# Designing a minibinder against the loops of a snake SH3 domain-binding glutamic acid-rich-like protein

This site on the SH3 domain-binding glutamic acid-rich-like protein of snakes (Serpentes) poses a mixed chemical problem. It consists mostly of loops, where serine, glycine and alanine offer little side chain to grip, and its nonpolar patches lie close to charged helical residues. A binder has to cover this surface while compensating the polar groups that it strips of water.

Target sequence: MVIKVFVATSSGSTAIKKKQQEVVGFLEANKIDFKEMDIACDEDNRKWMRENVPGEKKPQNGIPLPPQIFNEEQYCGDFDSFFCAKEENYIYSFLGLAPPPGSMV

Starting minibinder, 86 residues: SNNDEDDAAYDDNIIMILLLKQKKPGKYEIEIDLNGNTVPFPIDDDDEFKKYIEKLKKKDPKAAKQLEKNYKKHVKIFRKKVKKLQ

Here is the predicted structure of the unmutated complex.
């Protein structure tokens, strides 16, 4: 299973930049395998993200705001969902991953 | 910081993203998503963007300042990427 984080490398919004870094930094710190999917330069990534984010998360106009998090093709959530899952200690369930070692044994 | 007034002019509620779009093989443009409004611009020169920014300054000078800064930062990166894609 591969976690995919859709990001815009060209965002002028400080809030978006910080949210993207917080997600990516968490995955790196916890050694969770993931791919960054840039939507700024890769039109296929942008189209796929737009088509696969649930309707309730789609903006009226434009693109869904990055970061957007998927496990393969399964939607996990946006930054707000990620933040809540991390703070409430269900981040592995949120990502659709098995619990860390020691929880399974 | 000493840029607090400038940072206030760049409110986090202003959402802007620059997107590279391929119109056809070897032909690229920049699409700017500004709070859900997308506007295309030629990648090769700044003339259409400059016209757009002058109009935007009259309607929303705060967004115009932030967009111009973001455009200047990323247009060079996009031009370099287009060269690598070709």
């Amino acid at each position: 299973m591969v976690i995919k984080v859709f990001v815009a490398t060209s965002s002028g919004s400080t809030a978006i930049k910080k949210k993207q870094q917080e997600v990516v930094g968490f995955l790196e710190a916890n050694k969770i395998d993931f791919k960054e999917m840039d939507i700024a330069c890769d039109e296929d990534n942008r189209k796929w993200m737009r088509e696969n984010v649930p309707g309730e998360k789609k903006p009226q106009n434009g693109i869904p705001l990055p970061p957007q998090i998927f496990n393969e093709e399964q939607y996990c959530g946006d930054f707000d969902s990620f933040f809540c899952a991390k703070e409430e200690n269900y981040i592995y369930s949120f990502l659709g991953l098995a619990p860390p070692p020691g929880s399974m044994v | 910081s000493n840029n607090d007034e400038d940072d206030a002019a760049y409110d986090d509620n202003i959402i802007m993203i620059l997107l590279l779009k391929q119109k056809k093989p070897g032909k690229y443009e920049i699409e700017i998503d500004l709070n859900g409004n997308t506007v295309p611009f030629p990648i090769d020169d700044d003339d259409e963007f400059k016209k757009y920014i002058e109009k935007l300054k009259k309607k929303d000078p705060k967004a115009a300042k932030q967009l111009e800064k973001n455009y200047k930062k990323h247009v060079k990166i996009f031009r370099k990427k287009v060269k690598k894609l070709q």

All structures and binding effects described here come from in silico modelling, and none is measured.

In the starting model, the binder's first strand runs along the site, with backbone hydrogen bonds from M16 to target G12 and from L20 to target A40. Its third helix lies against target T9, S10, G12 and C41. Each mutant is built from, and compared with, the best design so far, called the current lead. Swaps are always in the binder, and target residues are marked as such.

## The first strand and third helix at the serine loop

The first mutant is D12E + L19M + F78N. Loop residue D12 only grazes target S13, T14 and A15, strand residue L19 rests on target R46, and F78 in the third helix covers target S10 and C41. The combination is predicted to be strongly deleterious and is dropped. No reliable bound structure emerges. Trading an aromatic ring for a small amide may remove useful packing, but the three swaps cannot be separated.

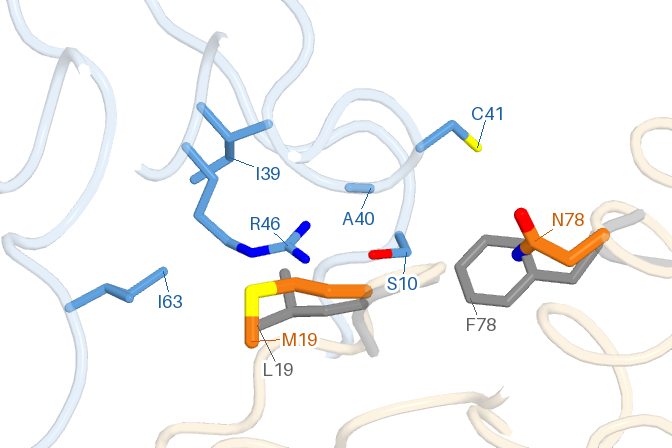
L19M and F78N laid onto the earlier design's pose near target S10, C41 and R46, with old side chains gray, new ones orange and target residues blue. Dashes in these pictures mark polar contacts in a single prediction; some don't hold up in repeat predictions, and the text doesn't count them.

M16K changes a strand residue that lies against target G12 and pairs with its backbone. This mutant underperforms in silico, so methionine stays. The complex cannot be modelled with confidence. Lysine could make the same backbone bond, which suggests that the difficulty is its charged tip, poorly suited to lying over a glycine.

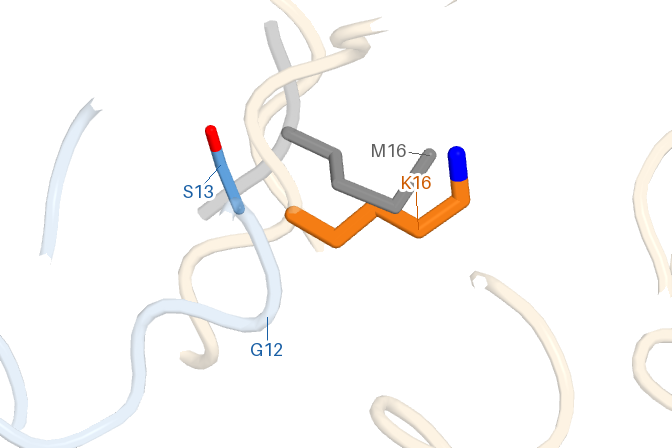
M16K beside target G12 and S13.

Further along the strand, L18R replaces a leucine whose backbone hydrogen bonds to target S10. The predicted effect is severely deleterious, and the swap is rejected. With no dependable pose to inspect, one can only infer that a long, charged side chain is hard to accommodate where the strand meets this loop.

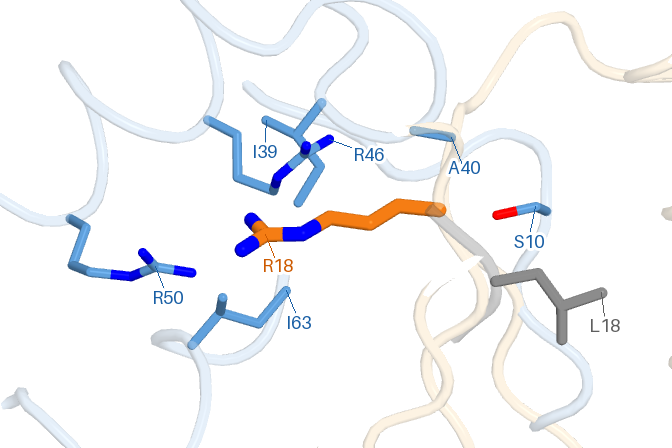
L18R laid onto the earlier design's pose, with target S10, I39, A40, R46, R50 and I63.

In the third helix, H74Y alters a residue that hydrogen bonds to the backbone of target T9 and leans on target S10. The mutant outperforms the starting design in silico and becomes the current lead. Tyrosine keeps both interactions, while the strand gains hydrogen bonds from the M16 backbone to target S13 and between the backbones of L18 and target S10. The larger ring may help seat the target loop against the strand.

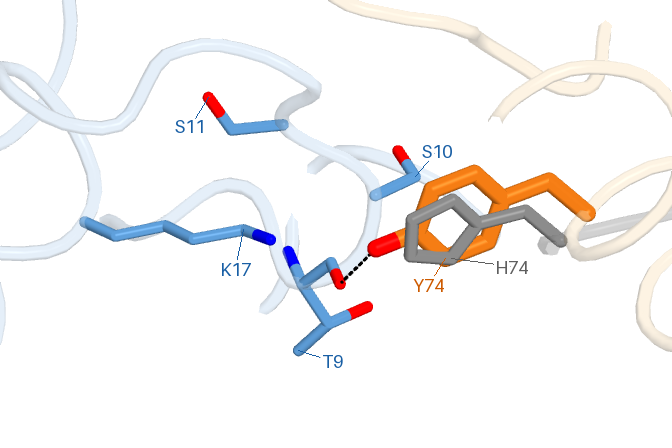
H74Y with target T9, S10, S11 and K17.

## The length of the first strand and its neighbors

I14M + L18F + K21H spans the strand and the loop before it. The backbones of I14 and L18 bond to target S13 and S10 respectively, while K21 only skims target E43 and R46. Together the swaps are predicted to be beneficial, and all three are carried forward.

M14 and F18 preserve the backbone bonds, the new phenyl ring settles on target S10, and H21 hydrogen bonds to target E43. Elsewhere, D33 and G36 gain bonds to the backbones of target I63 and G62, and Y74 moves its bond from target T9 to the backbone of target S11. Both the added packing and the histidine bond are plausible contributors, though neither is isolated.

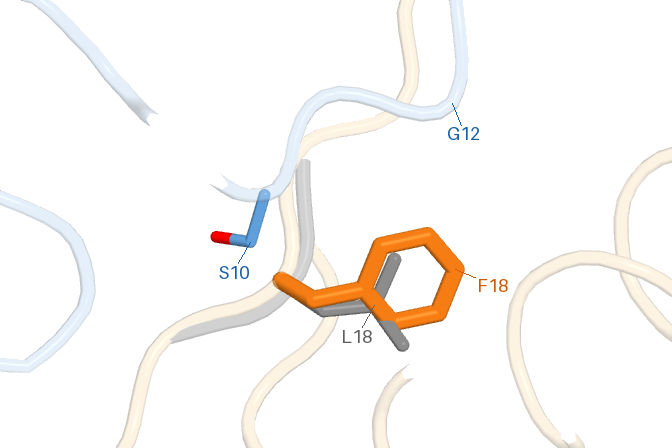
L18F next to target S10 and G12.

In A8F + M16L + L20V, the first-helix alanine has only marginal contact with target T14. M16 covers target G12 and bonds through its backbone to target S11, G12 and S13. L20 sits on target C41, with backbone bonds to target A40 and R46. The computed result is deleterious, leaving the current lead in place.

F8 finds no lasting contact, and V20 reproduces the interactions of leucine. L16 loses the bond to target S13, F18 no longer rests on target S10, and G36 loses its pairing with target G62. These scattered losses suggest a shift in seating that no single swap can be blamed for.

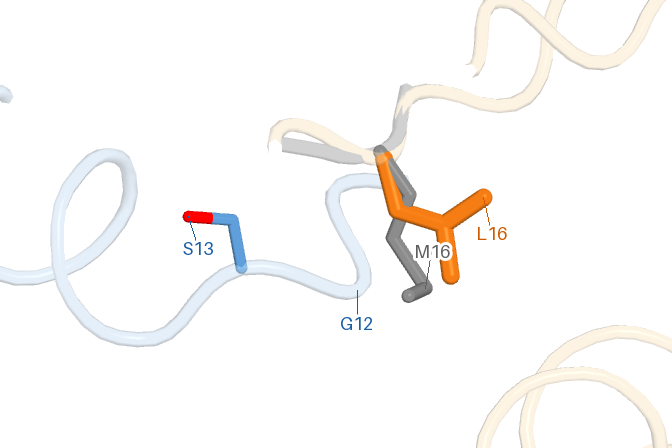
M16L with target G12 and S13.

N37V is in the third strand, where the asparagine has no consistent contact with the target. It is predicted to be neutral and is not adopted. Valine merely brushes target N61, probably burying too little surface to matter.

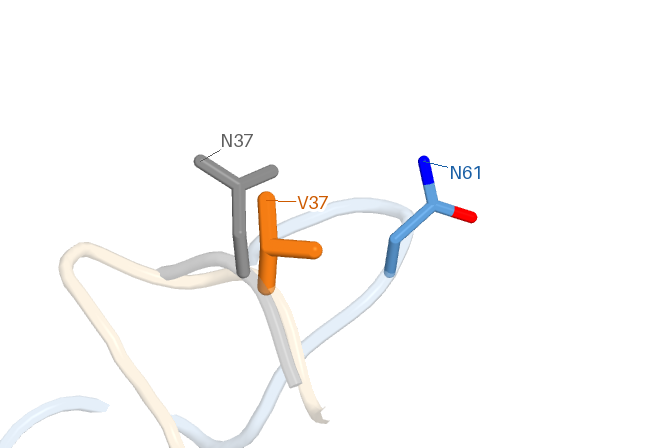
N37V near target N61.

F18N + Q66S changes the ring lying on target S10 and a third-helix glutamine that hydrogen bonds to the backbone of target G12. In silico, the pair underperforms by a wide margin and is discarded. It yields no trustworthy pose. As with L18R, a polar residue at position 18 may be the problem, although shortening Q66 could also contribute.

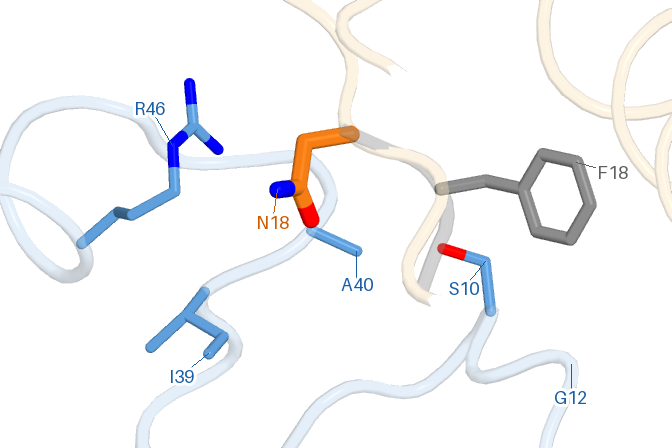
F18N among target S10, G12, I39, A40 and R46.

## The flanking loop and second strand

D12E + M14I lengthens an acidic residue at the fringe of target A15 and restores isoleucine where the backbone bonds to target S13. This mutant is predicted to be beneficial and takes over as the current lead. The contacts at both positions stay the same, so they do not explain the gain. D12E also appears in the first mutant, a reminder that a poor combination does not condemn each of its members.

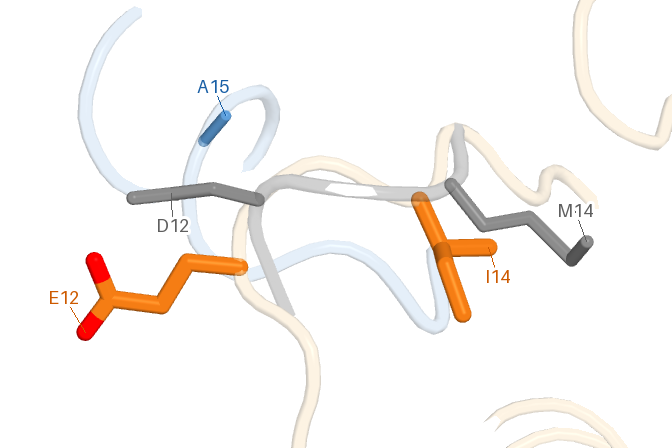
D12E and M14I with target A15.

On the second strand, D33Y replaces an aspartate that hydrogen bonds to the backbone of target I63. The mutant performs about level with the current lead in silico, and aspartate is retained. Tyrosine gives up the bond and lies against target I63 and L65. Meanwhile I15 gains packing with target L65, and I17 loses it with target I16. The gains and losses appear to cancel.

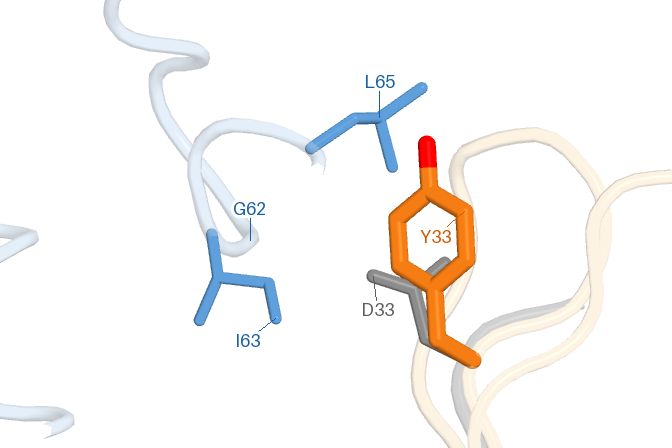
D33Y beside target G62, I63 and L65.

## The center of the interface

F78Y adds a hydroxyl to the ring that covers target S10 and C41. The swap is predicted to be deleterious and is set aside. Y78 still meets target C41 but now hydrogen bonds to target S10. Although I17 gains contact with target A8, M16 loses its bond to target S13 and Y74 its packing on target S11. Accommodating the hydroxyl may disturb the loop, and a preference for a nonpolar residue here would also fit the F78N mutant.

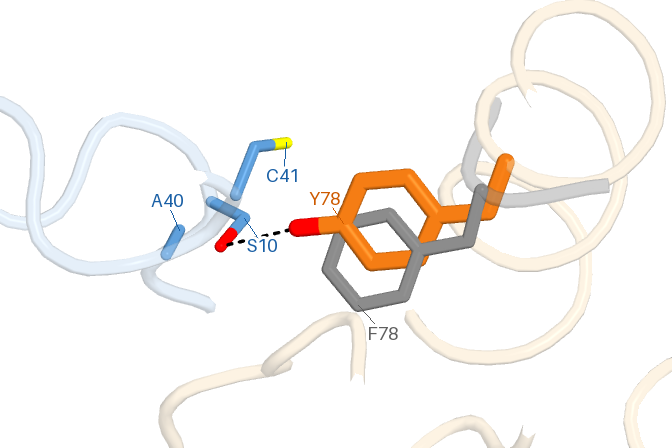
F78Y with target S10, A40 and C41.

F18P acts on a residue that engages target S10 through both its ring and its backbone. This mutant underperforms heavily in silico, so phenylalanine remains. Proline still touches target S10 and keeps a hydrogen bond to it, but the backbone-to-backbone pairing disappears. So do the bonds from I14 to target S13 and from M16 to target S11 and S13. Proline has no amide hydrogen and fits strands poorly, which likely disrupts the neighboring bonds as well as its own.

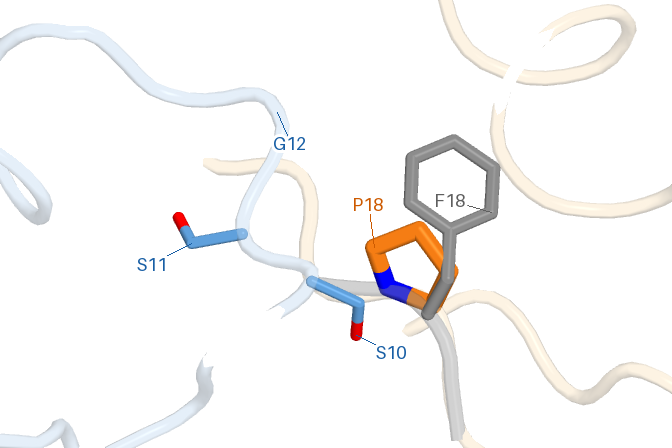
F18P against target S10, S11 and G12.

I17H + L19M + L20A changes three strand residues. I17 nestles among target I16, I63 and P66, L19 lies on target R46 and I63, and L20 touches target C41 while its backbone bonds to target A40 and R46. The prediction is strongly deleterious, and none of the swaps is kept. No convincing complex is obtained. A polar ring in a hydrophobic patch and a truncated leucine are both reasonable suspects, and a role for L19M cannot be excluded.

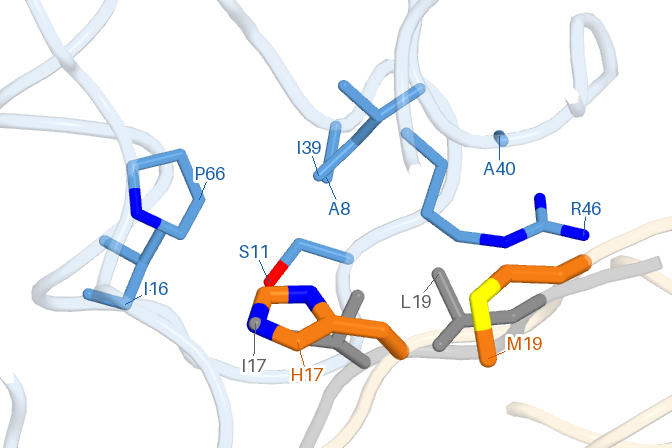
I17H and L19M among target A8, I16, A40, R46 and P66.

N70L replaces a third-helix asparagine that sits against target G12. It underperforms the current lead in silico and goes no further. Leucine still reaches that glycine, but M16 loses its own packing there and its bond to target S11, while I14 loses its bond to target S13. The branched nonpolar side chain may crowd the place where strand and target loop meet.

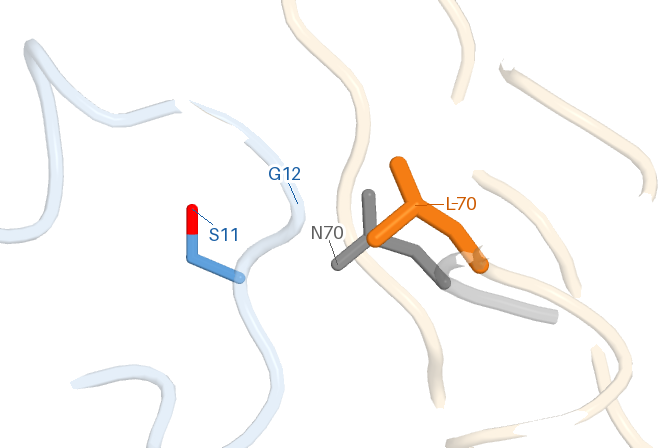
N70L next to target S11 and G12.

L19R exchanges the leucine resting on target R46 and I63. A large deleterious effect is predicted, and leucine stays. R19 lies against target A40 and R46, bringing two positive charges close together. The bonds from L20 to target R46 and from D33 to target I63 are lost, I15 shifts from target I16 to target L65, and I17 picks up target A8. Charge repulsion is the likeliest cause, since leucine can use the nonpolar stem of the target arginine without that penalty.

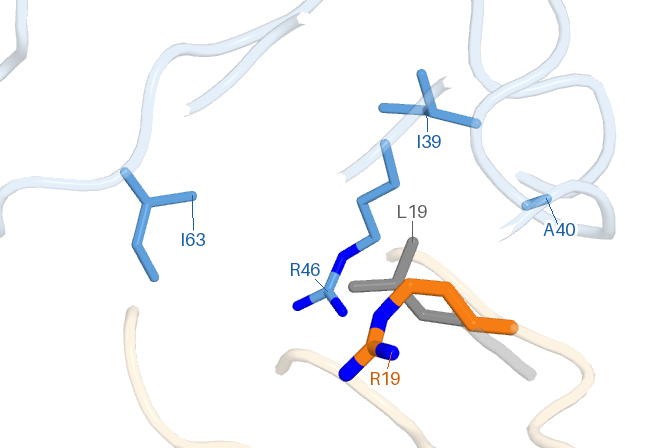
L19R with target I39, A40, R46 and I63.

## The loops and edges around the first strand

In I15H + H21R + G36V, loop residue I15 starts out against target I16, H21 hydrogen bonds to target E43, and G36 lightly contacts target N61 and G62. The mutant falls far short of the current lead in silico and is rejected. H15 moves to target L65, R21 touches target E43 without the hydrogen bond, and V36 only grazes target N61. M16 also loses its bond to target S13. The missing bonds or the loss of glycine's flexibility could be responsible, and an opposite charge near target E43 evidently does not compensate.

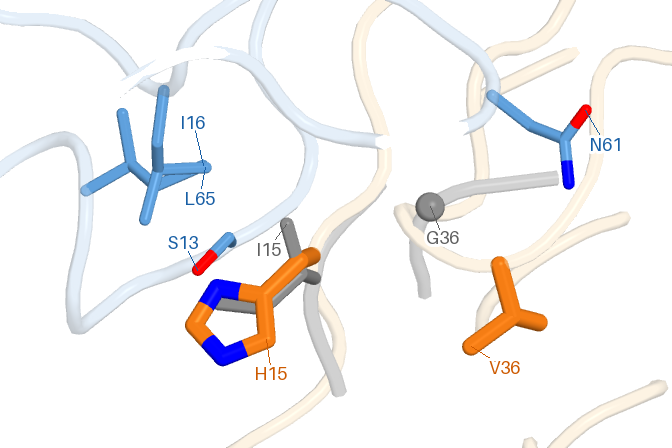
I15H and G36V with target S13, I16, N61 and L65.

I15P changes only the loop isoleucine that leans on target I16. It is predicted to be beneficial and becomes the current lead. Proline itself makes just glancing contact with target S13, I16 and L65, and the backbones of I14 and M16 release target S13. In exchange, E12 pairs with the backbone of target T14, I17 adds packing with target A8, and D33 settles against target I63. Proline probably helps by restricting the loop to a shape that positions its neighbors well.

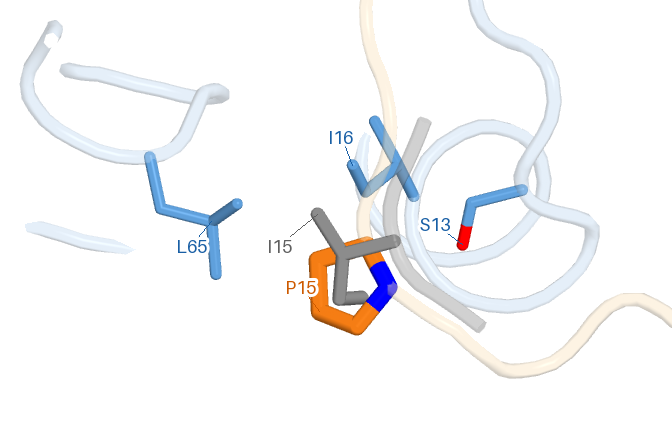
I15P near target S13, I16 and L65.

## The interface as a whole

The best design is this last mutant, which differs from the start by D12E + I15P + L18F + K21H + H74Y. It far outperforms the starting design in silico, and its interface is predicted with confidence.

Final sequence: SNNDEDDAAYDENIPMIFLLHQKKPGKYEIEIDLNGNTVPFPIDDDDEFKKYIEKLKKKDPKAAKQLEKNYKKYVKIFRKKVKKLQ

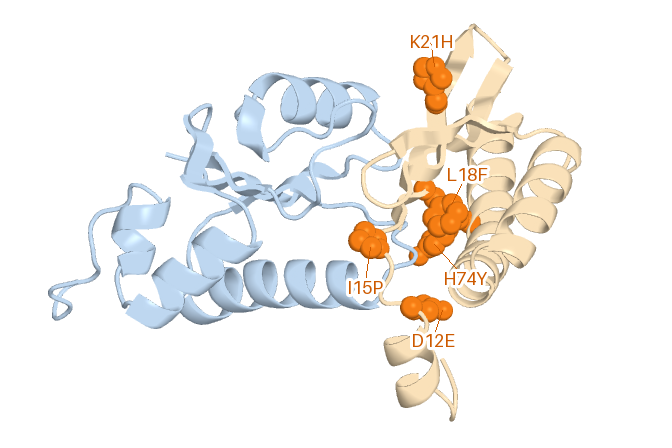
The whole final complex, with the target pale blue, the binder pale orange and side chains that differ from the start as orange spheres.

The predictions favor a binder whose strand, from M16 to Q22, offers its backbone to target S10, S11, G12, A40, E43 and R46. The central side chains are best kept hydrophobic: methionine at 16 over target G12, isoleucine at 17 among target A8, I16, I63 and P66, phenylalanine at 18 on target S10, and leucines at 19 and 20 against target R46 and C41. Histidine at 21 supplies a hydrogen bond to target E43. The evidence for positions 17, 20 and 21 comes only from combined swaps, as does the preference for phenylalanine over leucine at 18.

On the third helix, the models prefer tyrosine at 74, phenylalanine at 78 and asparagine at 70. Proline suits the loop at 15, while positions 33 and 37 tolerate the swaps tried without gaining from them. The predictions argue against positive charge at 16, 18 or 19, against proline at 18 where the backbone must pair, and against helix swaps that cost the strand its hydrogen bonds to the target's serine loop with little in return.